Q: What is the target, and where is the site?

A: It is a Micrococcales protein with a TetR-type helix-turn-helix domain. The site spans helices and loops, mixing nonpolar side chains with charged, mostly acidic ones. All structures and binding changes here are computed predictions rather than measurements.

Q: The target sequence is: MARLPIAVRRLEILEGAMLALKERGLADLRIKDIADASGASTATIHYHFSDLGELLLSVHDLATDRFARARVDLVATEPDAREKLRLLAATGLPVDEHDALVSALYELHSLHRKYPTHKRLVKLLFDQQVDLYAAVFEIGVAQGHFTLTRPARDLAALAVALEDAFGLHITSESGSITVPSAQRLLGVFLAEATGCDIEVAP

The starting nanobody is: QVQLQESGGGLVQPGGSLRLSCAASGSVSRILGMGWYRQPPGKQREWVATIRSNGKLNYADSVKGRFAISRDNAKNTVYLQMNDLKPEDTAVYYCNAGMKYESSWGQGTQVTVSS

In silico complex, binder last:
């Protein structure tokens, strides 16, 4: 291993793995592809991870944590529920069709059928996003800004379902939906759900 | 990645002022907002102020009216002007840059308000 700290090198390998996973897909992914994408040797990768399965679990854990944590932190710095909701809508979709983190989450989702560790991460991410939306909806009601058309948790599940479905289509490059059009449609849903004019900025 | 470097901490008397600086480098185009958190002795880290990439400012109630956050886009630097400092403002102050999937933290700078 070069002179980089162990934690920094491990993270670089995991980030390279997300890129390689997007390029190759889960079924065709090999350690060599990750080495190429991360700039690490295969020997360096084996120093950090005993096998591809351990590496993929670490990728799934990192991607789940990154998707959820940044949203929670950003929302926490905005006291107004209307702005909290705009921030959620702006951050719930892929950056673009080449978003390696979101693509990795979709690829790794398939492992839930065989591996309980991956199944738990799939459930965790969904539950965290629903909890976050539900909390913001309830805060907005308490602030006097929102009048909800349905129970907060139901609307939250619908919002997350829209994010997940739009994200899938965006990263599949289907052409049927783009990031701006998905942002607009999510904003339309949120405005109707809350009775509050929610504009999602690009 | 984004790297953050804080400066400007120190010892100041109650009622005094300090100005903290935080310079960002690296993938700065990915930053959605920058801000300040603080960790008082024996307490959990708490949010202080944020400036979003669109210029919107937000402050915690405990500092509103006394602290001002600002940004120099050319230098990718965020400032926290702290006025009318009180002993309860004593903390390690951390700069934060929030991105879509991650955040970066500075190493922290100590602010001590004491006679």
């Amino acid at each position: 291993m070069a002179r980089l700290p162990i934690a920094v090198r491990r993270l670089e390998i995991l980030e390279g793995a997300m890129l390689a996973l997007k390029e190759r897909g889960l079924a065709d992914l090999r350690i060599k592809d990750i080495a190429d994408a991360s700039g690490a040797s295969t020997a360096t990768i084996h120093y950090h991870f005993s096998d591809l399965g351990e590496l993929l679990l670490s990728v799934h854990d990192l991607a789940t944590d990154r998707f959820a944590r940044a949203r929670v932190d950003l929302v926490a710095t905005e006291p107004d529920a209307r702005e909290k909701l705009r921030l959620l809508a702006a951050t719930g979709l892929p950056v673009d069709e080449h978003d390696a983190l979101v693509s990795a989450l979709y690829e790794l989702h398939s492992l839930h059928r065989k591996y309980p560790t991956h199944k738990r991460l799939v459930k965790l991410l969904f539950d965290q996003q629903v909890d976050l939306y539900a909390a913001v909806f309830e805060i907005g009601v308490a602030q006097g800004h929102f009048t909800l058309t349905r129970p907060a948790r139901d609307l939250a599940a619908l919002a997350v379902a829209l994010e997940d479905a739009f994200g899938l289509h965006i990263t599949s490059e289907s052409g049927s939906i783009t990031v701006p059009s998905a942002q607009r449609l999510l904003g339309v849903f949120l405005a109707e759900a809350t009775g509050c004019d929610i504009e999602v900025a690009p | 990645q984004v790297q953050l470097q804080e400066s400007g901490g120190g010892l100041v008397q109650p009622g005094g002022s300090l100005r903290l600086s935080c310079a960002a480098s690296g993938s700065v185009s990915r930053i959605l907002g920058m801000g300040w958190y603080r960790q008082p002795p024996g307490k959990q880290r708490e949010w202080v102020a944020t400036i979003r990439s669109n210029g919107k400012l937000n402050y915690a109630d405990s500092v509103k009216g006394r602290f001002a956050i600002s940004r120099d886009n050319a230098k990718n630097t965020v400032y926290l002007q702290m006025n009318d400092l009180k002993p309860e403002d004593t903390a390690v102050y951390y700069c934060n840059a929030g991105m879509k999937y991650e955040s970066s933290w500075g190493q922290g700078t100590q602010v001590t308000v004491s006679s």

Numbering runs sequentially along each chain. What happens with I31A and L32Y in CDR1, plus K100H in CDR3?

A: This design is a better predicted binder and becomes the parent sequence. Leu32 only grazes the target, whereas the larger Tyr32 rests against its Leu74, Leu87 and Thr91, plausibly covering that largely nonpolar patch better. His100 keeps the lysine's hydrogen bonds to the backbone of target Thr91 and Leu93. Position 31 has no steady contact either way, and no replacement can be credited alone.

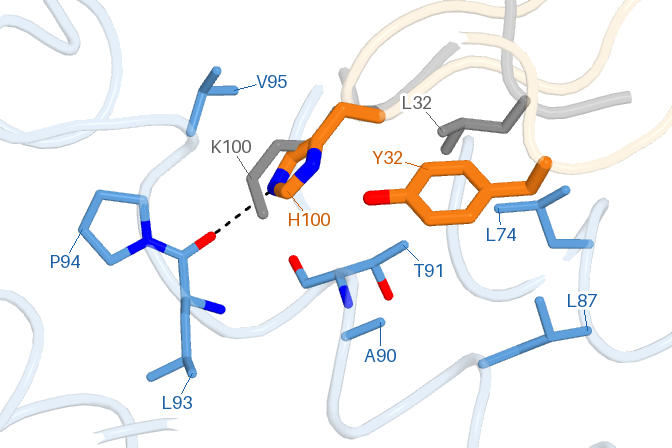
K100H and L32Y near target Leu74, Leu87 and Thr91, with old side chains gray, new ones orange and target residues blue. The close-ups each come from a single predicted structure, whose polar contacts are dashed; the text follows the consensus of the predictions, so the two can differ.

Q: What about E102Q and S103K in CDR3?

A: They are expected to hurt badly, leaving no reliable pose. Neutral glutamine cannot keep Glu102's salt bridge to target Arg66, which may matter, though the lysine replacing the noncontacting Ser103 could also be responsible.

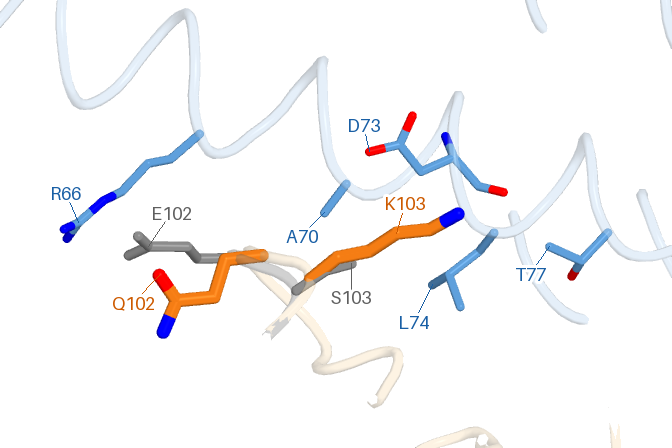
E102Q and S103K overlaid on the parent pose, near target Arg66 and Asp73.

Q: And R52Y and N58H in CDR2, with Y101F?

A: The result is a far poorer predicted binder, with no dependable placement. In the parent sequence, Arg52 pairs with target Glu78 and Glu83, Asn58 hydrogen-bonds to Glu78, and CDR3's Tyr101 to Asp99. Losing the arginine's charge or the tyrosine's hydroxyl could each be costly.

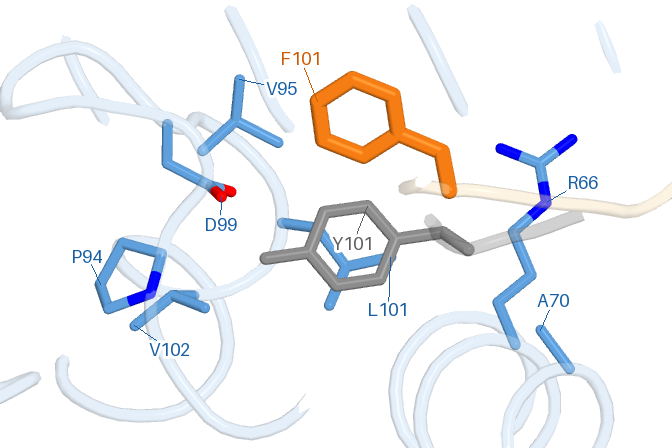
Y101F overlaid on the parent pose, near target Val95, Asp99 and Leu101.

Q: How do Y32A, N58H and S103A fare?

A: They are expected to hurt greatly, and the docking becomes uncertain. Alanine is probably too small to cover target Leu74 and Leu87 as Tyr32 does. Histidine may also disturb Asn58's bond to target Glu78, while Ser103 has no steady contact to lose.

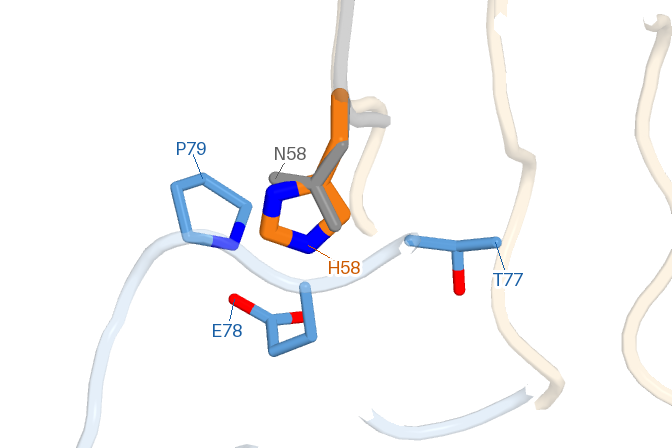
N58H overlaid on the parent pose, near target Glu78 and Pro79.

Q: What comes of R30K in CDR1 and G98I in CDR3?

A: This is a much poorer predicted binder. Lys30 drops the arginine's faint contact with target Val95. Ile98 presses on target Leu74, which glycine only skims, but Tyr32 loses target Leu87 and Arg52 loses target Glu78. The added bulk may displace neighboring contacts.

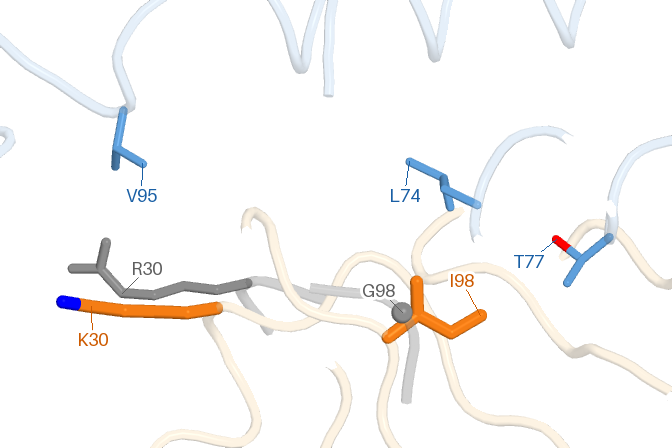
G98I and R30K, with target Leu74, Thr77 and Val95.

Q: Suppose the replacements are Y32L, N58Y and G98A?

A: Predicted binding is far poorer. Leu32 holds target Leu87 and reaches Pro202 but loses Leu74 and Thr91, while Ala98 still just brushes Leu74. Tyr58 lies against target Glu83 without asparagine's bond to Glu78, and Lys56 also loses that glutamate. A new salt bridge from Arg30 to target Asp96 apparently cannot compensate.

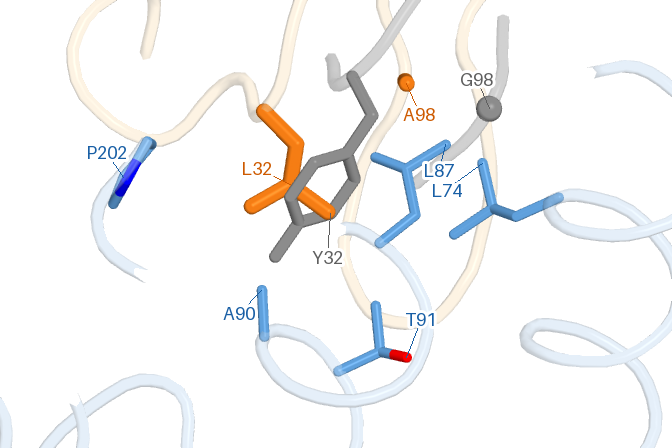
Y32L and G98A near target Leu74, Leu87 and Pro202.

Q: What do Y101L and E102N do?

A: The pair is expected to hurt severely, and no convincing pose emerges. Tyr101 lies against target Phe67, Val95 and Leu101 while hydrogen-bonding to Asp99. Leucine lacks its ring and hydroxyl, and Asn102 lacks the charge for target Arg66, so either could be responsible.

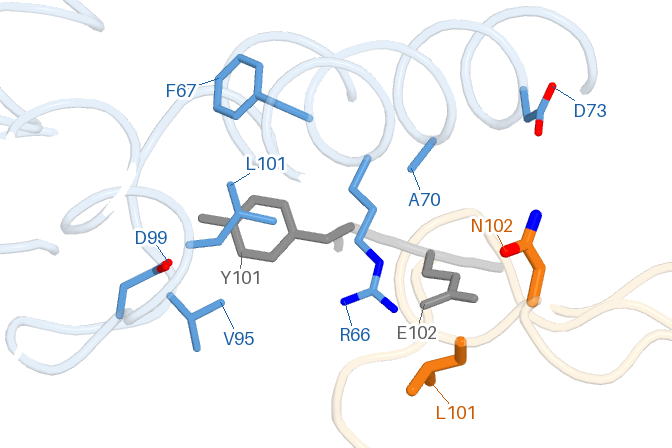
Y101L and E102N overlaid on the parent pose, near target Arg66, Phe67 and Asp99.

Q: And K56N in CDR2 with M99A in CDR3?

A: They make a far poorer predicted binder. Lys56 forms salt bridges with target Glu78 and Asp80, whereas the shorter, neutral asparagine has no steady partner. Position 99 touches the target only lightly either way, so the lost charge is the likelier cause.

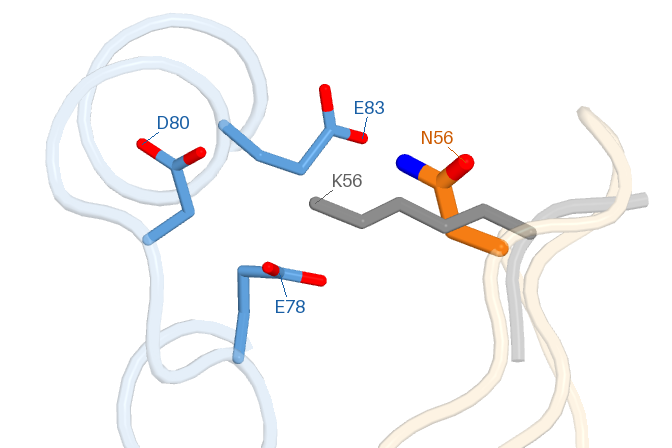
K56N beside target Glu78, Asp80 and Glu83.

Q: How about H100E with Y101L?

A: These are expected to hurt heavily, with the binder's placement unresolved. Besides losing Tyr101's ring and hydroxyl, the design gives up His100, which bonds to the backbone of target Thr91 and Leu93. Glutamate would suit backbone carbonyls poorly, as it normally cannot donate a side-chain hydrogen bond.

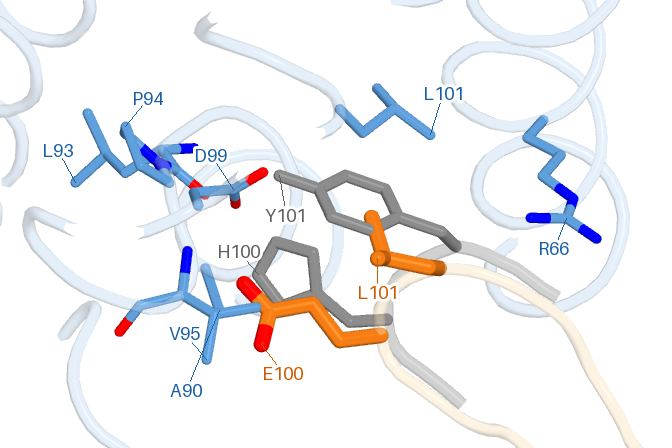
Y101L and H100E overlaid on the parent pose, near target Leu93, Val95 and Asp99.

Q: What follows from N58R and S103T?

A: They are expected to help, and both enter the parent sequence. Arg58 turns asparagine's hydrogen bond with target Glu78 into a salt bridge and lies against Glu83, suiting this acidic stretch. Thr103 meets target Asp73, where serine has no steady contact.

The pose also shifts. Tyr32 gains target Ala90, framework Tyr37 bonds to the backbone of target Thr77, and Arg30 pairs with target Asp96, while Arg52 leaves target Glu78 and Leu87. The benefit may therefore be spread across the interface.

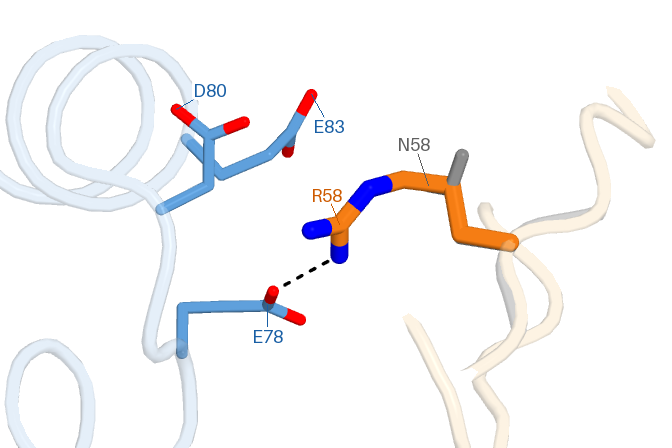
N58R beside target Glu78, Asp80 and Glu83, with the old binder overlaid on the new pose.

Q: What about R30H, Y32E and Y101W?

A: This design is a much poorer predicted binder, without a trustworthy pose. It gives up Arg30's salt bridge to target Asp96, puts a charge where Tyr32 covers the target's leucines, and replaces Tyr101's hydroxyl with a bulkier ring system. Their separate effects are unknown.

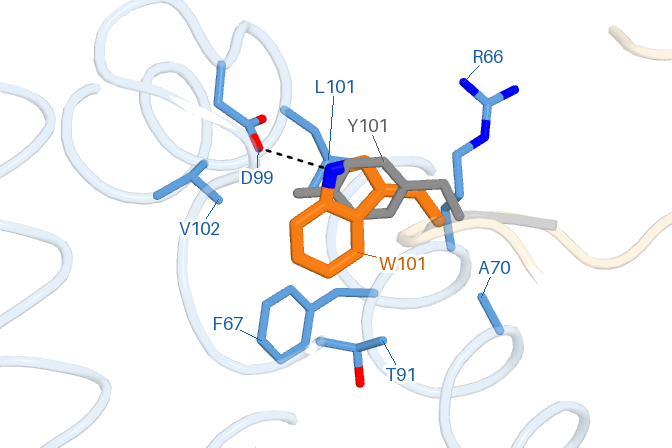
Y101W near target Arg66, Phe67, Asp99 and Leu101.

Q: And S53L in CDR2 with Y101L?

A: Together they are expected to hurt greatly. Leu53 touches target Pro202 but loses serine's hydrogen bond to its backbone. Leu101 settles against target Phe67, Ala70 and Arg71, abandoning the tyrosine's bond to Asp99. Nonpolar contact seems a poor substitute for these hydrogen bonds.

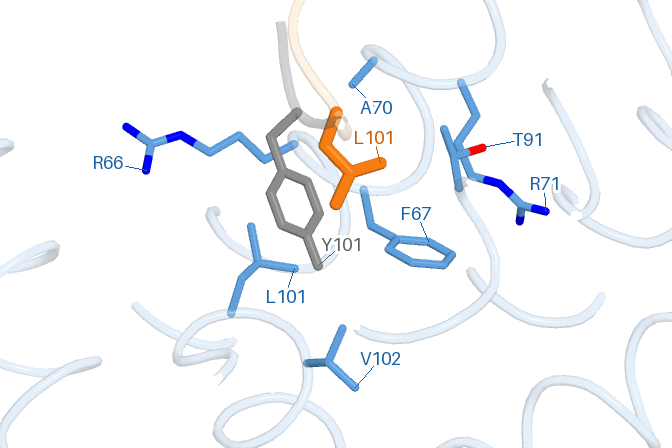
Y101L near target Phe67, Ala70 and Arg71.

Q: How do Y32K and H100N turn out?

A: Predicted binding is much poorer, and the pose is in doubt. Both replacements remove rings that rest against target Thr91. Lysine brings charge to Tyr32's largely nonpolar patch, and asparagine may not reproduce His100's fit against target Val95.

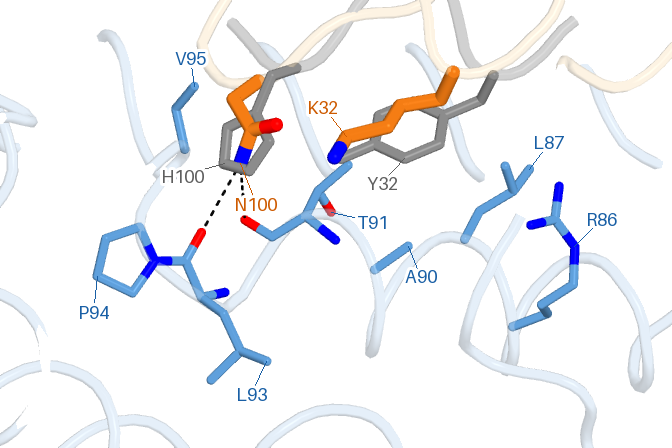
H100N and Y32K near target Leu87, Thr91 and Val95.

Q: What happens with R52L and, at the base of CDR3, N96D?

A: They are expected to hurt badly, yielding no credible pose. Arg52 sits near target Arg86 but forms salt bridges with Glu83 and Glu199, which leucine cannot do. Asn96 only grazes target Thr77, though aspartate adds negative charge facing an already acidic site.

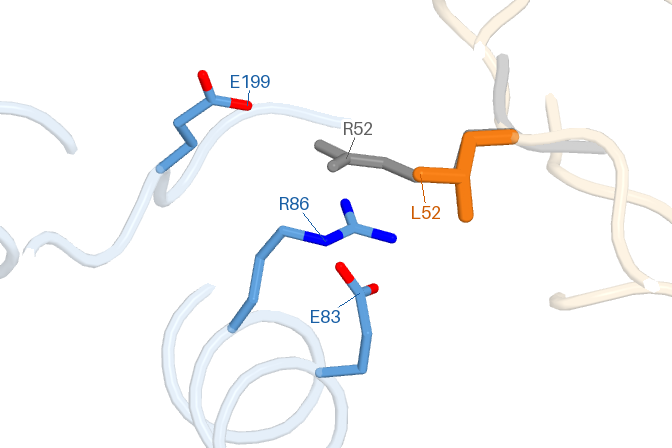
R52L overlaid on the parent pose, near target Glu83, Arg86 and Glu199.

Q: What about H100R and T103S?

A: The outcome is a far poorer predicted binder. Arg100 bonds to the backbone of target Phe67 and Thr91, but loses histidine's bond to Leu93 and approaches Arg71, where repulsion is plausible. Ser103 loses threonine's contact with target Asp73, and Arg52 parts from target Glu199.

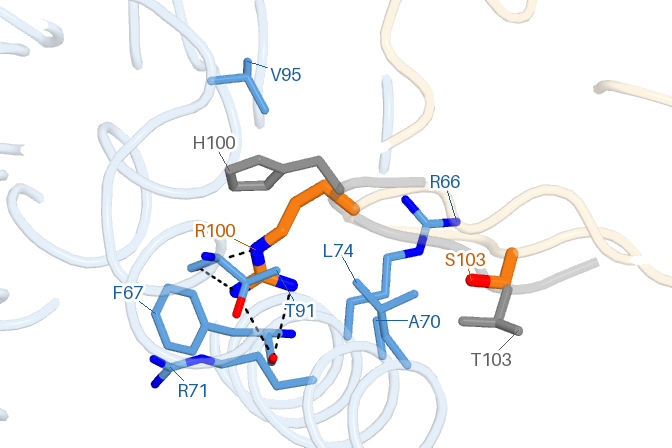
H100R and T103S near target Phe67, Arg71, Leu74 and Thr91.

Q: And R30S with M99G?

A: This design is a better predicted binder, so both replacements are kept. Ser30 gives up the salt bridge to target Asp96, Gly99 skims target Leu74 just as methionine does, and Arg52 loses its pairing with target Glu83. These contacts do not explain the gain.

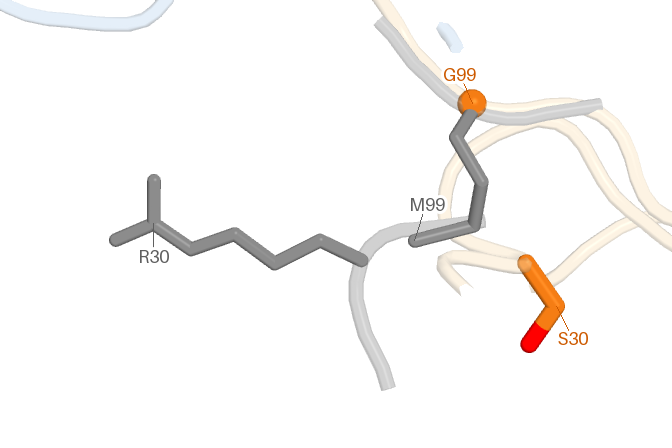
R30S and M99G, with the old binder overlaid on the new pose and no target residue close enough to draw.

Q: Which design is best overall?

A: That last one, a far better predicted binder than the start, with a confidently modelled interface. It carries R30S, I31A, L32Y, N58R, M99G, K100H and S103T.

Its sequence is: QVQLQESGGGLVQPGGSLRLSCAASGSVSSAYGMGWYRQPPGKQREWVATIRSNGKLRYADSVKGRFAISRDNAKNTVYLQMNDLKPEDTAVYYCNAGGHYETSWGQGTQVTVSS

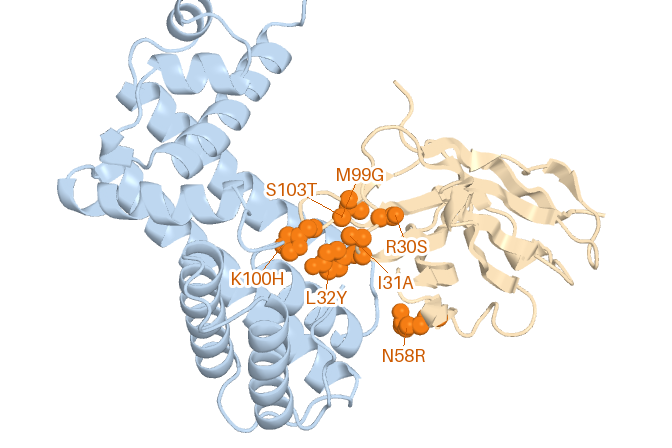
The final complex, with the target pale blue, the binder pale orange and side chains that differ from the start as orange spheres.

Q: What does this target want from a binder?

A: The predictions favor rings on its nonpolar patches: Tyr32 over target Leu74, Leu87, Ala90 and Thr91; His100 against target Val95, bonding to the nearby backbone; and Tyr101 against target Leu101, with a hydroxyl for Asp99. They also favor long, positive side chains toward its acids, with Arg58 reaching target Glu78 and Arg52 reaching target Glu199. Framework Tyr37 and Trp47 add support at target Thr77 and Pro79.

Because the replacements come in groups, single-position advice remains an inference. The predictions argue against replacing those rings, removing the charge at binder positions 52, 56 or 102, or enlarging the binder's Gly98.